The target is a DUF1493 family protein from Pseudomonas. Its binding site is mostly helical, mixing hydrophobic and charged side chains, and also takes in the N-terminal loop.

Target sequence: MSLKTAINLDLGCDGADAEQLMQELEELFVIDFIDYDAYRYFQPEGYDVFLKRRAKGRGDKIPLTIGMLYQAIKAKRWDTQELESL

The binder is a nanobody (VHH) with this starting sequence: DVQLQESGGGSVQAGGSLTLSCTASGLIYRILLIGWYRQAPGKERELIATIIGRRSKIYKDSVQGRFIITRDNTGDNTKSTVTLQMNRLKPEDTAVYYCNTFDLETERETWGQGTRVTVSS

All structures are computed models, and the binding outcomes drawn from them are predictions rather than measurements. Numbering is sequential along each chain and follows no antibody scheme. Each round makes one mutation in the baseline, the best binder so far, and only improvements are carried forward.

Round 1 introduces L33R in CDR1, which is disfavored by the calculation. Leu33 sits against target Met1, Ile66 and Tyr70, whereas arginine only grazes Met1 and Tyr70. Nearby, binder Ile28 and Tyr29 lose their contacts. A charged group probably suits this hydrophobic patch poorly.

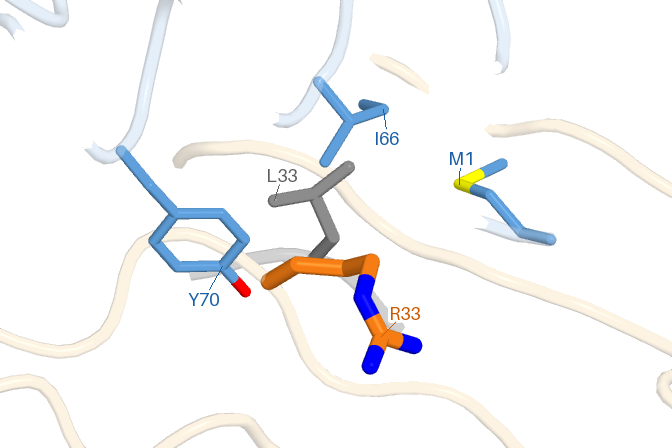
L33R beside target Met1, Ile66 and Tyr70, with the old side chain in gray, the new one in orange and target residues in blue. These views use one predicted model apiece and draw its polar contacts as dashes; only those that persist from model to model count as bonds in the text.

In round 2, G53D in CDR2 gives a poorer predicted binder. Glycine lies at the edge of contact with target Glu24, while aspartate reaches target Leu28. Neighboring binder residues gain polar bonds, but Ile28 and Leu32 lose hydrophobic contacts, suggesting that the added side chain disturbs the seating of CDR1.

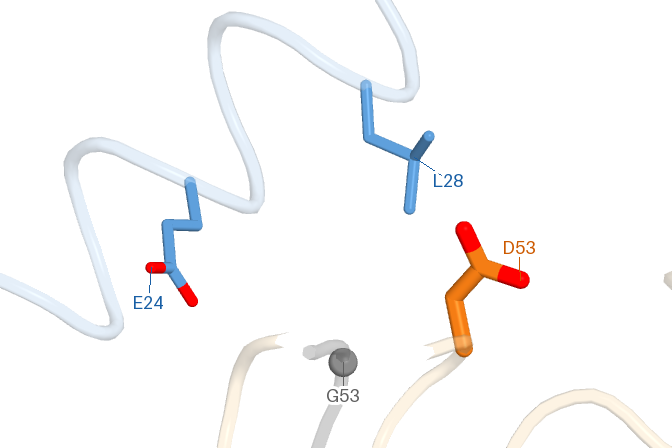
G53D with target Glu24 and Leu28.

Round 3 tests Y29D in CDR1, and it is expected to enhance affinity. Both residues rest against target Phe29, and the only other change is that binder Leu104 leaves target Lys74. The contacts do not explain the gain. Asp29 enters the baseline.

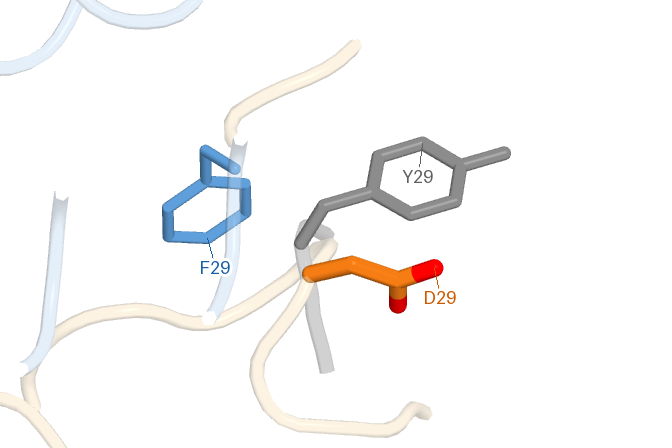
Y29D next to target Phe29.

The CDR1 mutation L32I, in round 4, is predicted to be tolerated, without benefit. The branched isomer keeps target Tyr70 and exchanges target Leu25 and Leu69 for Phe29 and Ile73. One set of hydrophobic partners appears to be as good as the other, and Leu32 stays.

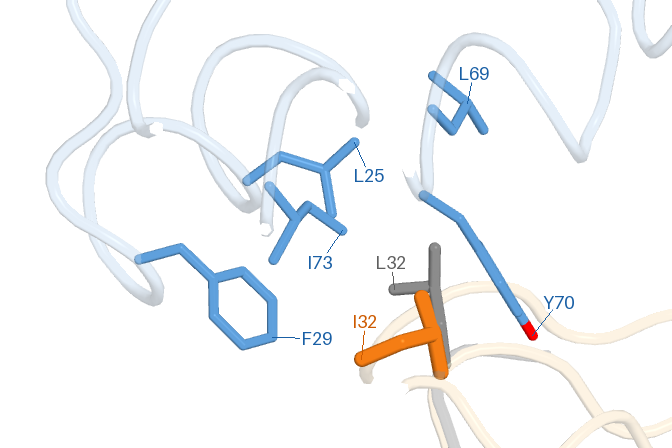
L32I among target Leu25, Phe29, Leu69, Tyr70 and Ile73.

Round 5 places E107T in CDR3 and leaves predicted affinity about the same. Threonine gives up the salt bridge to target Lys74 and leans on target Leu3, while binder Glu105 gains a backbone hydrogen bond to Lys74. Either these contacts compensate or the salt bridge contributes little.

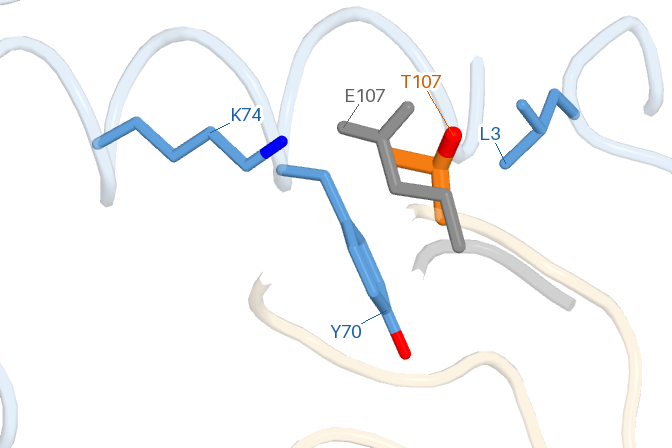
E107T with target Leu3, Tyr70 and Lys74.

With I58F in CDR2, the round 6 design is expected to be a much stronger binder. In the baseline, Ile58 meets only target Leu11, but phenylalanine spans Leu11, Cys13 and Asp17. The broad ring plausibly covers surface that isoleucine cannot reach, and new CDR3 contacts with target Leu3 and Lys74 may also help. The baseline now carries Y29D and I58F.

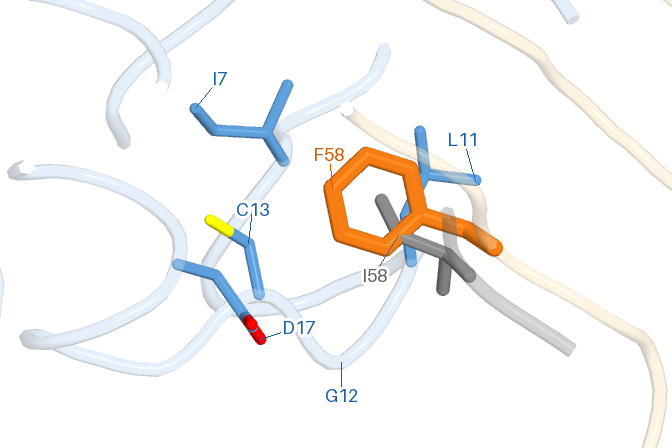
I58F with target Ile7, Leu11, Gly12, Cys13 and Asp17.

In round 7, F102L in CDR3 is favored by the calculation. Leucine retains the contacts with target Ser2, Leu3 and Tyr70, including the backbone hydrogen bond to Tyr70, but releases target Met1. Binder Asn100 and Glu109 now form hydrogen bonds to the Met1 backbone, so the smaller side chain may give the target's N-terminus room to settle. Leu102 joins the baseline.

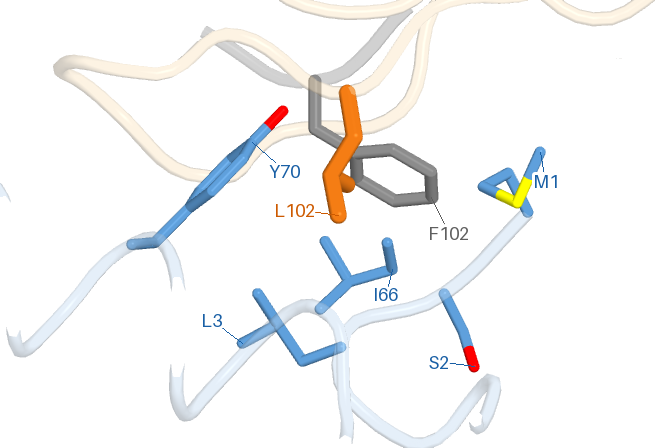
F102L with target Met1, Ser2, Leu3, Ile66 and Tyr70.

E105N, the CDR3 mutation of round 8, is neutral in the calculation and is not kept. Glutamate and asparagine make the same backbone hydrogen bond to target Lys74, and nothing else changes. The side chain's charge seems to matter little here.

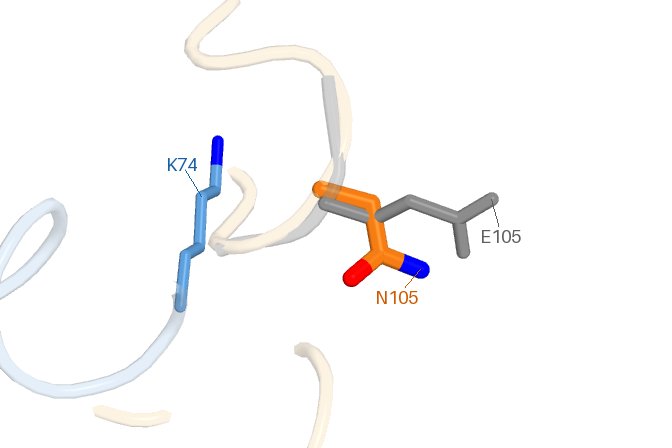
E105N beside target Lys74.

Round 9 tries G53S in CDR2, which is expected to reduce affinity. Unlike glycine, serine presses against target Glu24 and hydrogen bonds to it. However, binder Arg55 loses its backbone hydrogen bond to that residue, and Ile28 and Leu32 part from target Leu28 and Leu25, respectively. Even a small side chain may shift this loop.

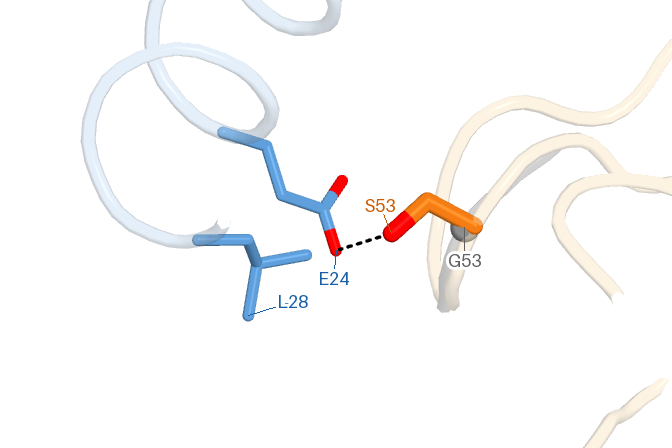
G53S with target Glu24 and Leu28.

In round 10, N100I in CDR3 makes no appreciable difference to predicted binding. Isoleucine cannot reproduce the side-chain hydrogen bond to the backbone of target Met1, and the bond from binder Glu109 goes too. New packing of binder Tyr37 against Met1, and of Leu102 against target Ile66, may offset the loss. Asn100 remains.

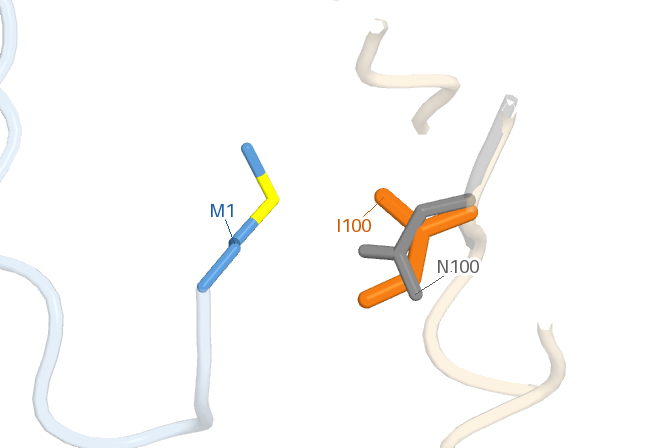
N100I near target Met1.

Round 11 makes D29L in CDR1, and it is predicted to be severely damaging. Asp29 only brushes target Phe29 in this baseline, whereas leucine engages both Phe29 and Ile73. Meanwhile binder Leu32 loses target Leu25, Leu33 loses target Tyr70, and Asn100 loses its bond to target Met1. Since tyrosine also fares worse than aspartate, a bulky hydrophobic group here may encourage a less favorable placement of CDR1.

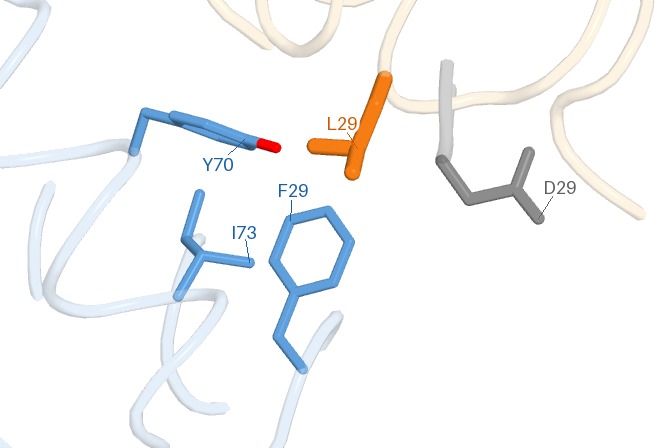
D29L with target Phe29, Tyr70 and Ile73.

The calculation disfavors G53N, the CDR2 mutation of round 12. Asparagine adds a hydrogen bond to target Glu24, but binder Arg54 and Arg55 both lose their backbone bonds to it. Aspartate, serine and asparagine all separate binder Ile28 from target Leu28 as well. The loop probably needs the small size or backbone freedom of glycine.

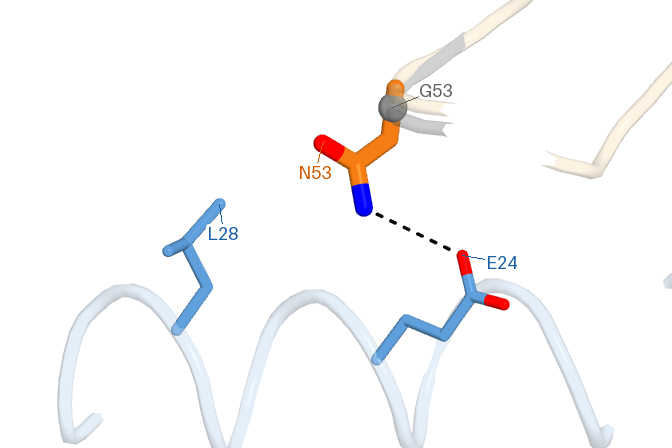
G53N with target Glu24 and Leu28.

In round 13, E109F in CDR3 yields a far poorer predicted binder. The ring lies across target Met1, Ser2 and Leu3 but cannot make glutamate's hydrogen bond to the Met1 backbone. That bond also disappears in round 10 without penalty, so the likelier cause is bulk that shifts the binder, whose Ile28, Leu33 and Arg55 all lose packing.

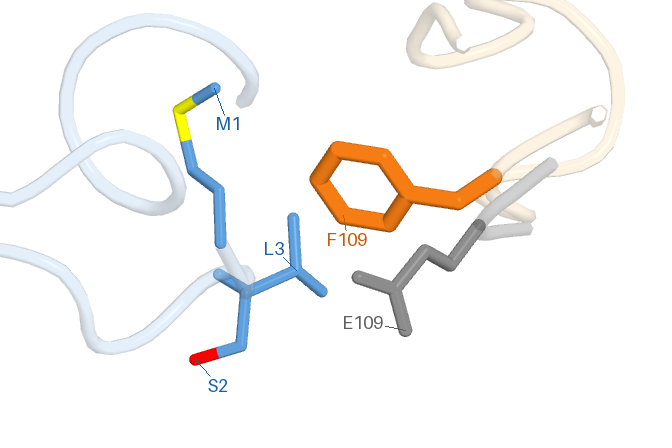
E109F with target Met1, Ser2 and Leu3.

Round 14 brings L32W to CDR1, and predicted affinity falls sharply. Tryptophan keeps leucine's partners, target Leu25 and Tyr70, and adds Leu69 and Ile73. Yet binder Ile28 comes away from target Leu28, and Leu33 from target Tyr70. A site that accepts leucine or isoleucine may be too tight for an indole ring.

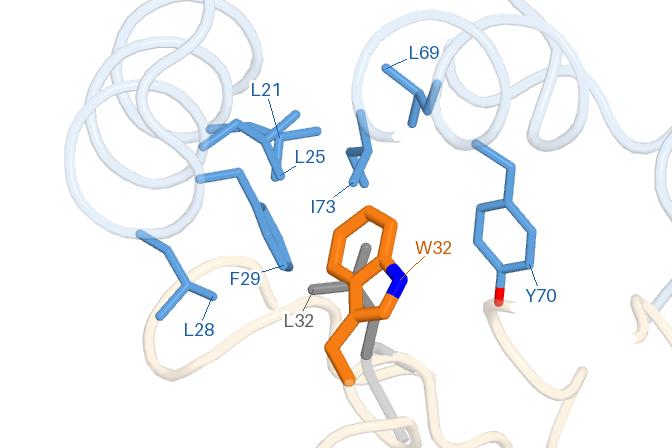
L32W among target Leu21, Leu25, Leu28, Phe29, Leu69, Tyr70 and Ile73.

The round 15 design, with I28G in CDR1, is expected to be a weaker binder. Isoleucine touches target Leu28, while glycine makes no lasting contact, and binder Asn100 also loses its bond to target Met1. Each of these losses occurs in neutral rounds too, so greater loop flexibility may add to the cost.

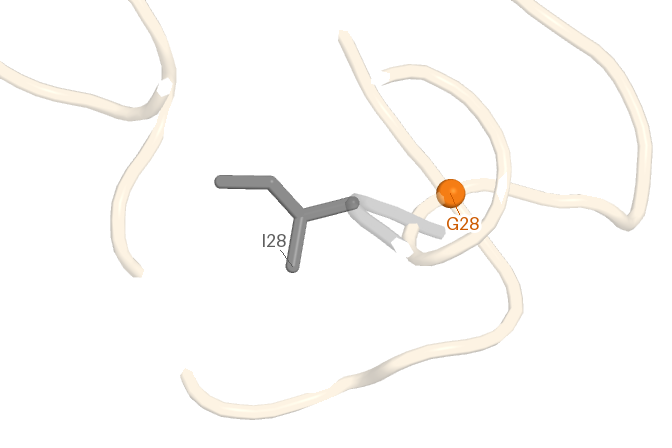
I28G, with the old binder laid onto the new pose and no target residue close enough to be drawn.

In round 16, S56H in CDR2 is strongly disfavored by the calculation. Histidine preserves serine's contact with target Leu21, reaches target Gln20 and hydrogen bonds to target Glu24. Its neighbor in the binder, Arg55, loses both its packing and its backbone bond with Glu24, along with a salt bridge to target Glu27. The ring appears to displace interactions worth more than its own.

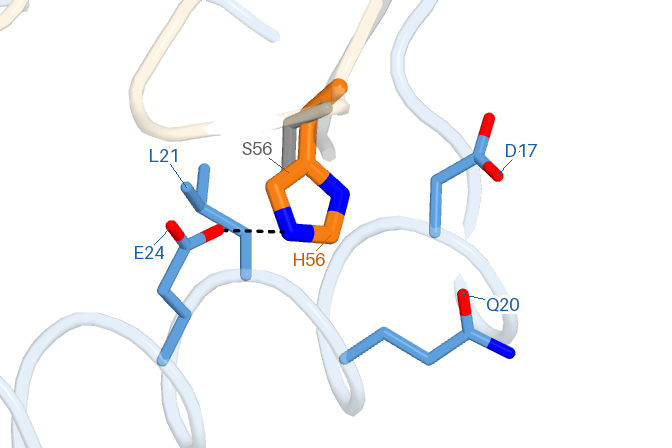
S56H with target Asp17, Gln20, Leu21 and Glu24.

Round 17 examines E107F in CDR3, which is predicted to be tolerated but offers no gain. Phenylalanine keeps target Leu3 and replaces the salt bridge to target Lys74 with packing against Lys74 and Tyr70. Together with the threonine result, this suggests a permissive position. Glu107 is retained.

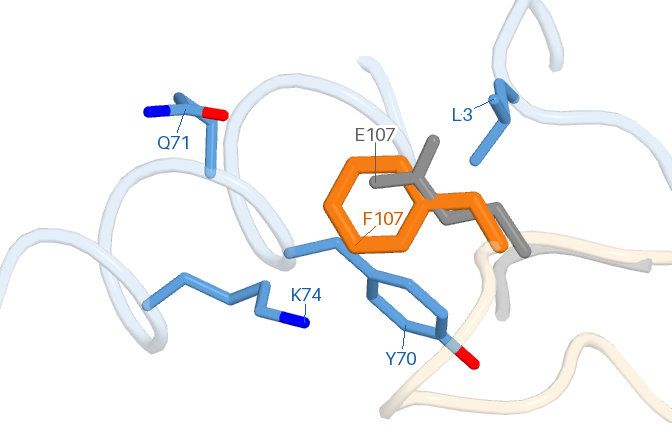
E107F with target Leu3, Tyr70, Gln71 and Lys74.

The best design overall is the baseline set in round 7, combining Y29D, I58F and F102L. It is a far better predicted binder than the starting nanobody, and its interface is modeled with confidence.

Final sequence: DVQLQESGGGSVQAGGSLTLSCTASGLIDRILLIGWYRQAPGKERELIATIIGRRSKFYKDSVQGRFIITRDNTGDNTKSTVTLQMNRLKPEDTAVYYCNTLDLETERETWGQGTRVTVSS

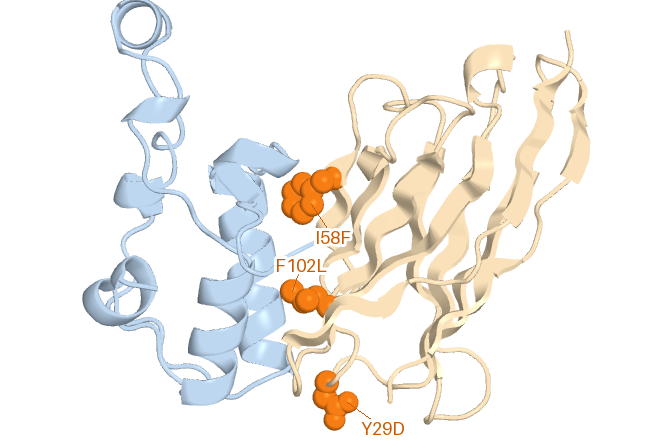
The final complex, with the target in pale blue, the binder in pale orange and the side chains that differ from the start as orange spheres.

For this target, the predictions favor hydrophobic side chains sized to each patch. These are an aromatic ring at binder position 58 over target Leu11, Cys13 and Asp17, and leucine rather than phenylalanine at 102 beside target Leu3 and Tyr70. Medium aliphatic residues suit binder positions 28, 32 and 33, which face target Leu28, Leu25, Ile66 and Tyr70. Position 29 does better with aspartate than with tyrosine or leucine. In CDR2, Gly53 and a small Ser56 are preferred, apparently because they leave Arg54 and Arg55 in place against target Glu24 and Glu27. Binder positions 100, 105 and 107 accept the substitutions tried.

The predictions argue against arginine at binder position 33, removing the side chain at 28, adding one at 53, and large rings at 32, 56 or 109. Several of these mutations gain contacts locally while losing them elsewhere, so the calculation tends to favor added bulk only where the surrounding interface stays largely intact.